# Substitutions in a minibinder directed at a bacterial acyltransferase

The starting design is a 64-residue minibinder that lays its third strand alongside a strand of its target, a bacterial acyltransferase, and rests its helix against a neighbouring segment. Every structure and binding outcome described here is predicted by computation, not measured.

Target sequence: MSGRPAGQGGSVHGGQPAAAGSSLPSGVVRIGLVQSACTPDREANIQQALAGIAEAARLGADVVCLQELFAGEYPCQAEEHAKFAEAEAVPGALTERVAAAAKAHGVVVVASVFERRTPGLFHNTCVIFDVDGVQAGLYRKMHIPDDPHYYEKFYFTPGDTGFMSVPTSKLAVGPLVCWDQWYPEAARLTAMAGAQAIFYPTAIGWLDGEEDLRAAQYESWDTMLRSHAIANGVFVVAVNRCGHEGPLKFWGASVVYAPSGEAIVKLSHDEPATVVVECDLERIEWSRTRWPFFRDRRIDAYGGLMLRWGR

Starting design: MKERRIVIEIRRDGDKVDVTVEVYESDDDDDDDFELVNRVVMRQKAENFNFDDFLEQVKYPAGF

Predicted complex (target, then binder):
């Protein structure tokens, strides 16, 4: 019998395995959020994202999160075959520019891109670069929306990476994407994998003609993000685009929630901005020891979560 | 009760502003020993900067 057990025997797909023991980064991490409005000019959108990384670094960021699909206007408002031409390989020209910015400024970068994995197979992909510009990990969006002006199922295959924590020199990054934020299971599994902060590159907004629903839609979104921070004892970062793109008004309001559920910052609905906030990673254990939602889990009882219905 | 000291610096840089908020707190028994407990640094267009809107964005960490 010469078989080697599955496990920590070498390089694995995605990120490096977490080190044995508790060698996670500690202390204060400085998290940068880049909230932007996109235009039809792809190169201008890319340049503003790269400038946002540089600005966040100048303001002291250790890690910078960009908004979902930052290189262009949101591509999924209609089912258009021409939009597939916007997809690129990962690694590829776009991610190499992001990697170079991570290296040039010495920051971790969390970036969502339109991935062409192979001819005819596409993903909404979150790539993480460490401070040396090396790809630390990759997450493919698992929960894909299919709703008016969010026809992502036309474009993206659901991810196959599972839910993960990506170790970096600055923190353990929990990469998720936009629609994933509506599913407590995604946040929980990402936190259970060791994430210290969950990052949601996001593109969500209000539709013209739904003005009466605006407050409730935003408040539901905000509540979900806050609940993930509290329930998991982690930092939650959502970076949402702003501005109008056709009938969608993206509502901005990029936010950082502490493990307490305290909002460290909430950006405006309308204004592009770069913000850097301090997040004390020691608050994770402080919160979890006092609100024991992790260690009190009834793991003997949750098997029903794998059913579509309780029978 | 904790005392708070809030320091806000607004610096114009061309068509942009950089705004720094630092929040310091002291214990009831150590009024002279303020510790930095939060820092937010934001950069945006100067023409769109509104101080009341900015305060709303940072009100929880600033204690407003």

Binder residues Arg39, Val41 and Arg43 form backbone hydrogen bonds with target Glu278, Val276 and Thr274, respectively. Between them, Val40 and Met42 meet a nonpolar patch comprising target Leu267, Ala273, Val275 and Val277. On one flank, binder Lys16 and Arg43 form salt bridges with Glu55 of a target helix, and binder Asp18 pairs with its Arg58. On the other, binder Gln57 lies along target Lys266 to Ser268.

## Tyrosine in place of Gln57

The first candidate puts tyrosine in place of Gln57, in the binder's helix, and ranks far worse than the start. Gln57 rests against target Lys266, Leu267 and Ser268 and hydrogen-bonds to the backbones of Lys266 and Ser268. With tyrosine, the binder cannot be placed reliably, perhaps because a rigid ring does not fit this close approach.

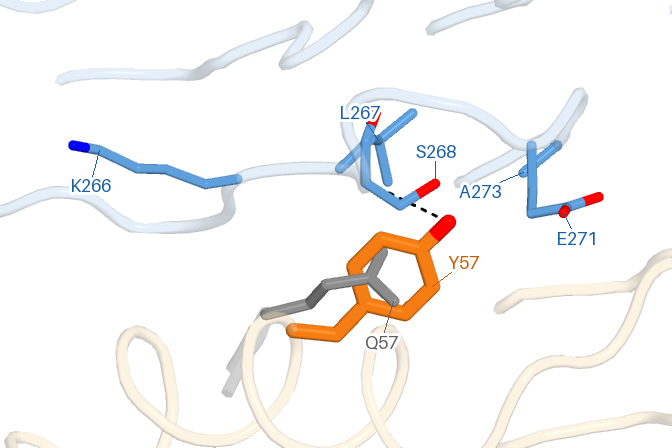
Tyrosine in place of Gln57, with the old side chain gray, the new one orange, and target residues including Lys266, Leu267 and Ser268 blue. The close-ups each come from a single predicted structure, whose polar contacts are dashed; only those that persist from model to model count as bonds in the text.

## Phenylalanine in place of Met42

Computed binding goes down with phenylalanine in place of Met42, on the binder's third strand. The ring keeps methionine's contacts with target Leu267 and Val275 but exchanges Ala273 for Val265. Binder Asp18 also loses its salt bridge to target Arg58, suggesting that the extra bulk shifts the binder.

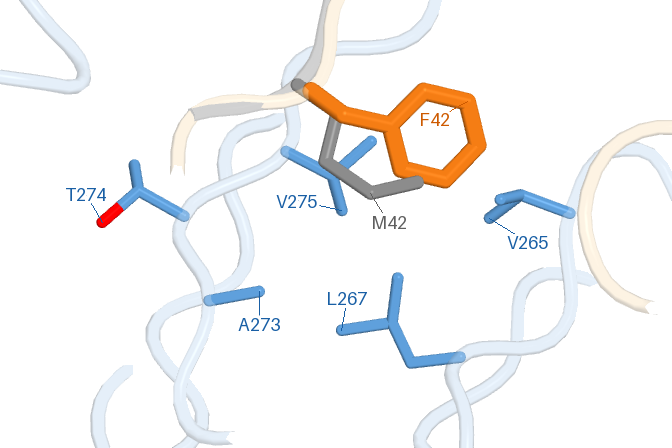
Phenylalanine in place of Met42, with target Val265, Leu267, Ala273 and Val275.

## Lysine in place of Asp53

Lysine in place of Asp53, in the binder's helix, gives a better predicted binder. Aspartate has no lasting target contact, whereas lysine touches target Ser268 and forms salt bridges with Asp270 and Glu271. A long, positive side chain plausibly suits this acidic loop, and the candidate becomes the best design so far.

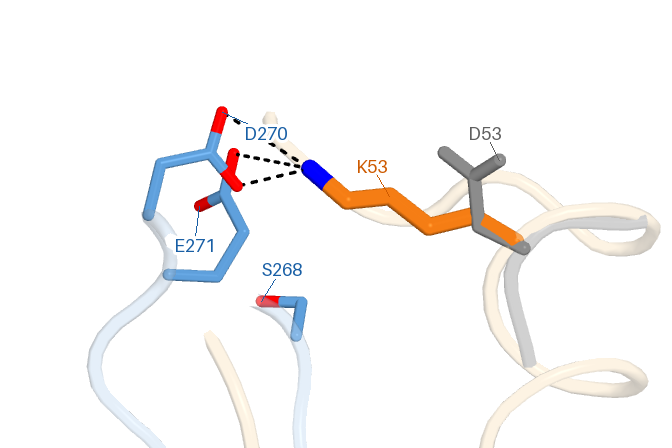
Lysine in place of Asp53, with target Ser268, Asp270 and Glu271.

## Alanine in place of Val19

Adding alanine in place of Val19, on the binder's second strand, ranks better again and is carried forward with Lys53. Neither side chain engages the target consistently, and binder Tyr60 loses a contact with target Glu262. The contacts do not explain the gain.

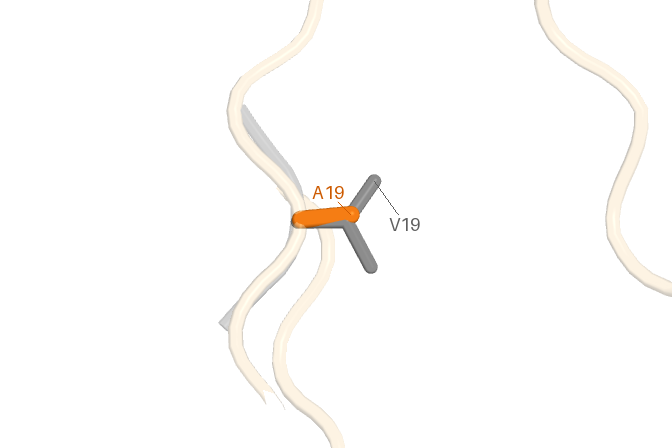
Alanine in place of Val19, with no target residue near enough to draw.

## Phenylalanine in place of Val40

Phenylalanine in place of Val40, on the binder's third strand, is expected to hurt. Valine sits against target Val277, and the ring also reaches Val265 and Val275. However, binder Gln57 loses its hydrogen bonds to the target backbone, so the broader nonpolar contact may come at the cost of displacing the helix.

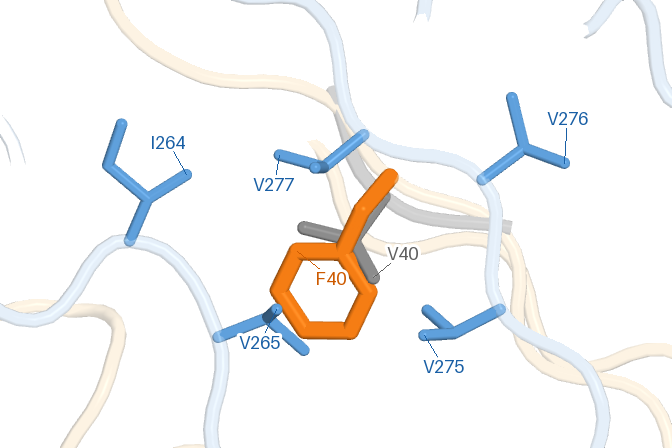
Phenylalanine in place of Val40, with target Val265, Val275 and Val277.

## Alanine in place of Arg43

With alanine in place of Arg43, further along that strand, the candidate ranks about level with the best design so far and is not kept. Alanine preserves the backbone bond to target Thr274 and still touches Glu55. It gives up the Glu55 salt bridge but also removes a positive charge near target Arg58, effects that may offset each other.

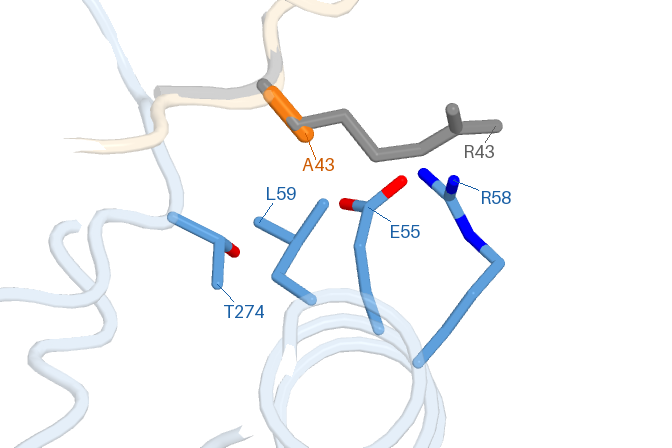
Alanine in place of Arg43, with target Glu55, Arg58, Leu59 and Thr274.

## Tryptophan in place of Asn38

Tryptophan in place of Asn38, on the binder's third strand, makes the design far less likely to bind, by the model. Asparagine only grazes target Ile264 and Glu278, and with tryptophan no dependable arrangement of the complex emerges. The large ring may obstruct strand pairing.

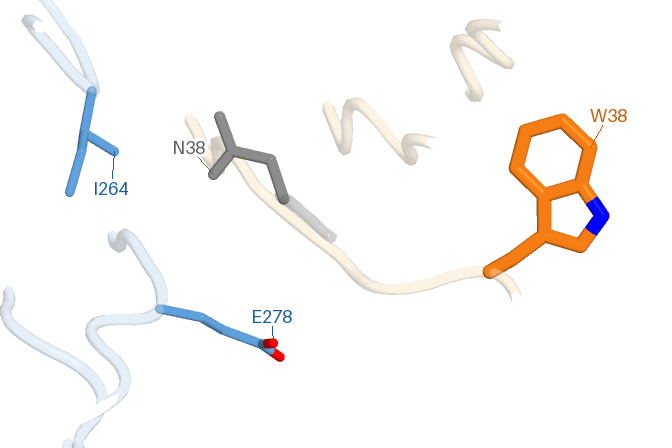
Tryptophan in place of Asn38, laid onto the earlier design's pose beside target Ile264 and Glu278.

## Lysine in place of Arg43

The candidate with lysine in place of the binder's Arg43 is a far poorer predicted binder. Like arginine, lysine forms a salt bridge with target Glu55, lies near Arg58 and bonds to the backbone of Thr274. These unchanged contacts leave the large loss unexplained, particularly as alanine is tolerated here.

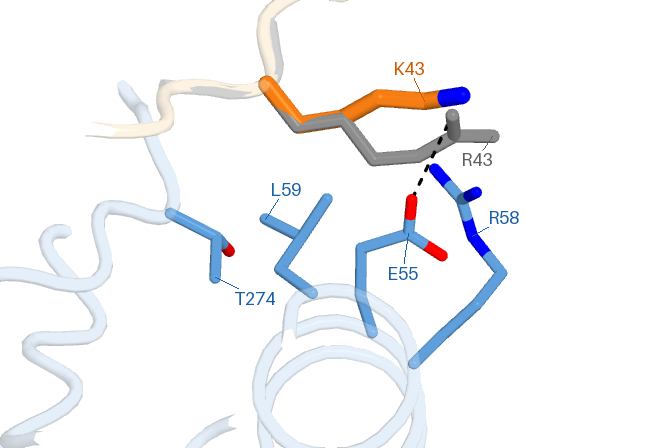
Lysine in place of Arg43, with target Glu55, Arg58, Leu59 and Thr274.

## Isoleucine in place of Val7

Isoleucine in place of Val7, on the binder's first strand, leaves computed binding essentially unchanged. Neither residue maintains contact with the target, and both are branched, nonpolar residues suited to strands. Valine stays.

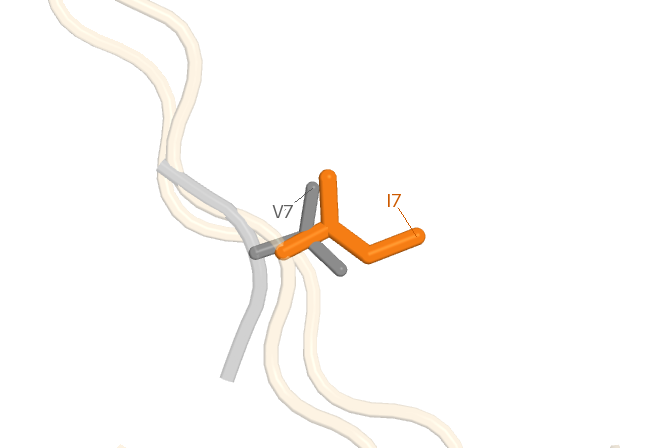
Isoleucine in place of Val7, with no target residue close enough to show.

## Tyrosine in place of Gln44 and valine in place of Pro61

Together, tyrosine in place of Gln44 on the binder's third strand and valine in place of Pro61 in its terminal loop rank far worse. Tyrosine still touches target Ala273 but lacks glutamine's hydrogen bond to Glu271. Proline rests on target Ile264, whereas valine merely brushes Ile264 and Val265. Binder Lys53 also loses its salt bridge to Glu271, and binder Met42 parts from target Leu267 and Ala273. A looser hold around Glu271 may contribute, but neither substitution can be blamed alone.

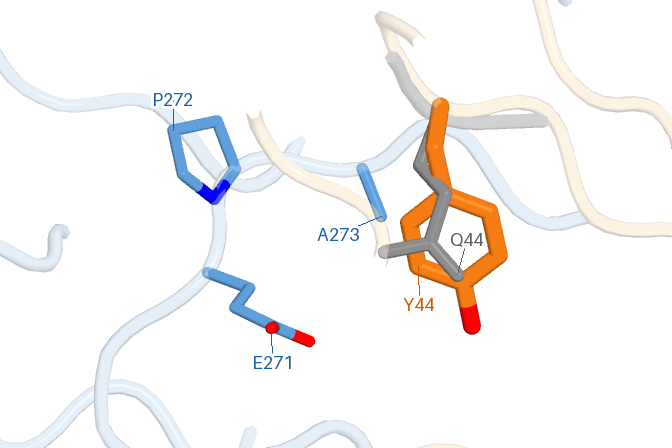
Tyrosine in place of Gln44, with target Glu271, Pro272 and Ala273.

## Glutamine in place of Leu36 and phenylalanine in place of Lys53

Computed binding falls with glutamine in place of Leu36 on the binder's third strand and phenylalanine in place of Lys53 in its helix. Glutamine hydrogen-bonds to target Glu278, which leucine hardly reaches, but binder Arg39 loses its backbone bond to that residue. Phenylalanine lies against target Leu267 and Ser268, giving up lysine's salt bridge to Glu271. The losses may outweigh the gains, although the two substitutions cannot be separated.

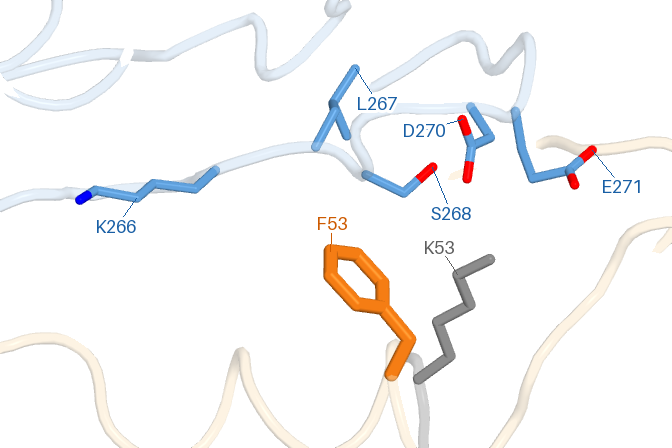
Phenylalanine in place of Lys53, with target Leu267, Ser268, Asp270 and Glu271.

## Lysines in place of Leu36 and Asn38

Lysines in place of both Leu36 and Asn38, on the binder's third strand, rank better, and this becomes the best design so far. Where the old residues make only glancing contact, Lys36 forms a salt bridge with target Glu278 and Lys38 hydrogen-bonds to the backbone of target Ile264. Binder Lys59 also takes over from Tyr60 and Pro61 against target Ala263 and Ile264. Long, flexible side chains seem suited to reaching these polar partners, but the credit belongs to the pair.

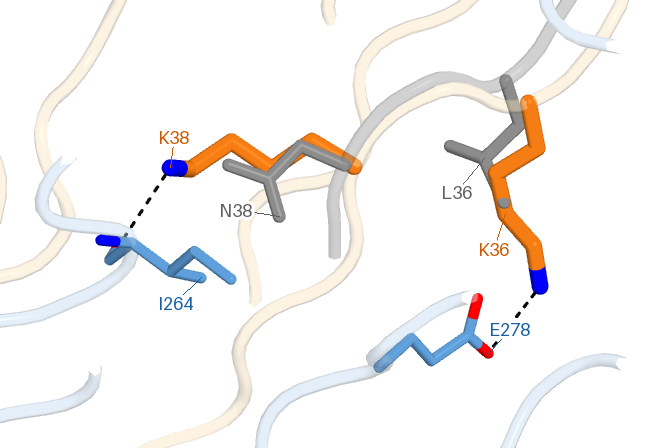
Lysines in place of Leu36 and Asn38, with target Ile264 and Glu278.

## Lysine in place of Arg39

Lysine in place of the binder's Arg39 is expected neither to help nor to hurt, and is not adopted. Both residues lie against target Glu278 and bond to it through the backbone, which probably makes the choice between these positive side chains unimportant.

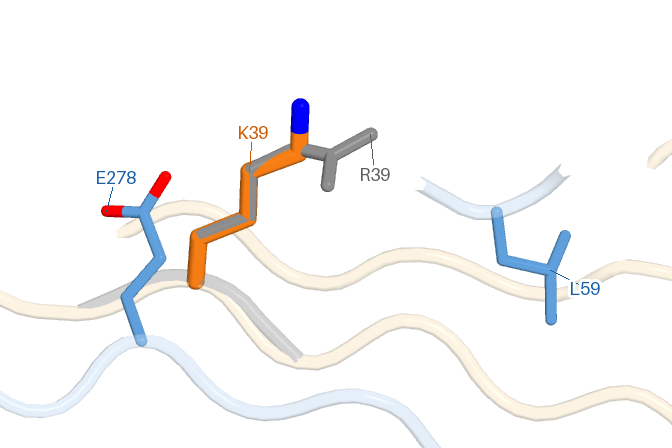
Lysine in place of Arg39, with target Leu59 and Glu278.

## Isoleucine in place of Met42

The ranking holds about steady with isoleucine in place of the binder's Met42, so methionine remains. Isoleucine keeps target Val275 and trades Ala273 for Leu267. Nearby changes appear to balance: binder Val40 gains target Val265, for example, while binder Gln57 no longer rests on target Ser268. This site seems to accept an aliphatic side chain more readily than phenylalanine's ring.

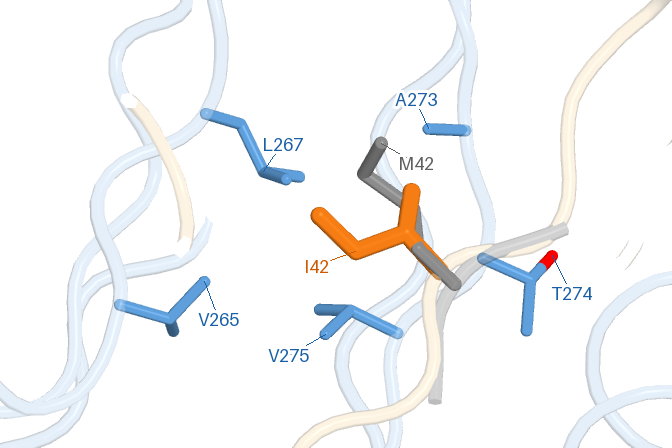
Isoleucine in place of Met42, with target Val265, Leu267, Ala273 and Val275.

## Glutamate in place of Arg11 and isoleucine in place of Met42

Combining glutamate in place of Arg11, on the binder's first strand, with isoleucine in place of Met42 gives a comparable predicted binder, and neither is retained. Isoleucine behaves as it does alone. Arg11 starts out near target Arg58, but by this stage neither it nor glutamate has a persistent target contact, which may be why reversing the charge matters little.

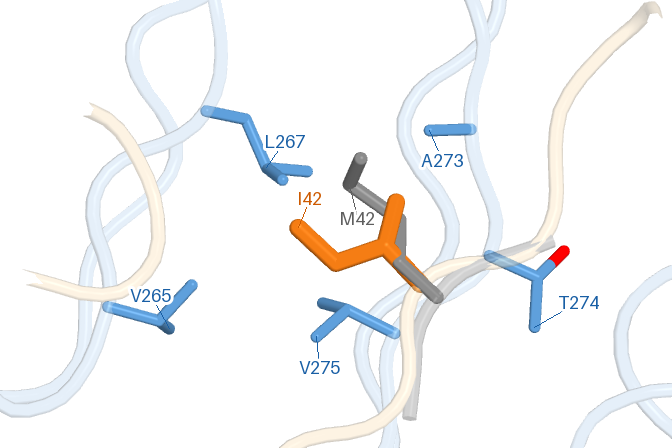
Isoleucine in place of Met42 in the paired candidate, with target Leu267, Ala273 and Val275.

## The resulting design and what the predictions favor

The best design overall carries alanine in place of Val19 and lysines in place of Leu36, Asn38 and Asp53. It ranks far better than the start, and its interface is predicted with confidence.

Final design: MKERRIVIEIRRDGDKVDATVEVYESDDDDDDDFEKVKRVVMRQKAENFNFDKFLEQVKYPAGF

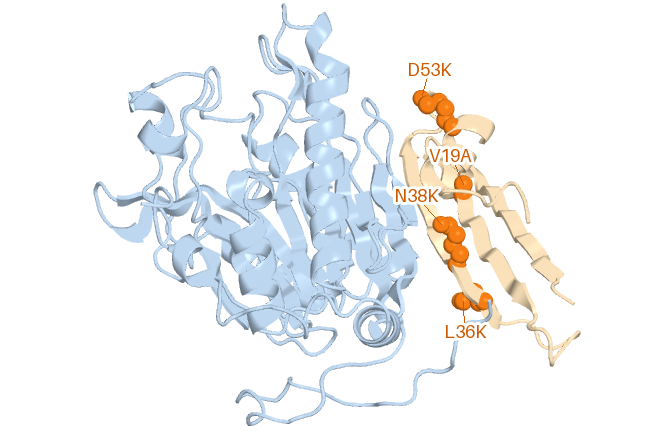
The whole final complex, with the target pale blue, the binder pale orange and side chains that differ from the start as orange spheres.

The predictions favor a binder strand whose positions 39, 41 and 43 pair with the target backbone, with valines at 40 and 41 and methionine or isoleucine at 42 covering nonpolar surface. Around this core they favor polar partners: Gln57 for the target backbone at Lys266 and Ser268, Lys53 for the acidic loop around target Glu271, and Lys36 and Lys38 together for target Glu278 and Ile264. The preferred design also keeps binder Gln44 and the salt bridges from Lys16 and Asp18 to the target helix, though none is tested alone. Alanine at binder position 19 is expected to help for reasons the contacts do not reveal.

The main thing to avoid is aromatic bulk at binder positions 38, 40, 42 and 57, where each ring tried lowers computed binding, even when it touches more of the target. Lysine at 43 is also disfavored, so preserving a charge does not guarantee preserving predicted binding.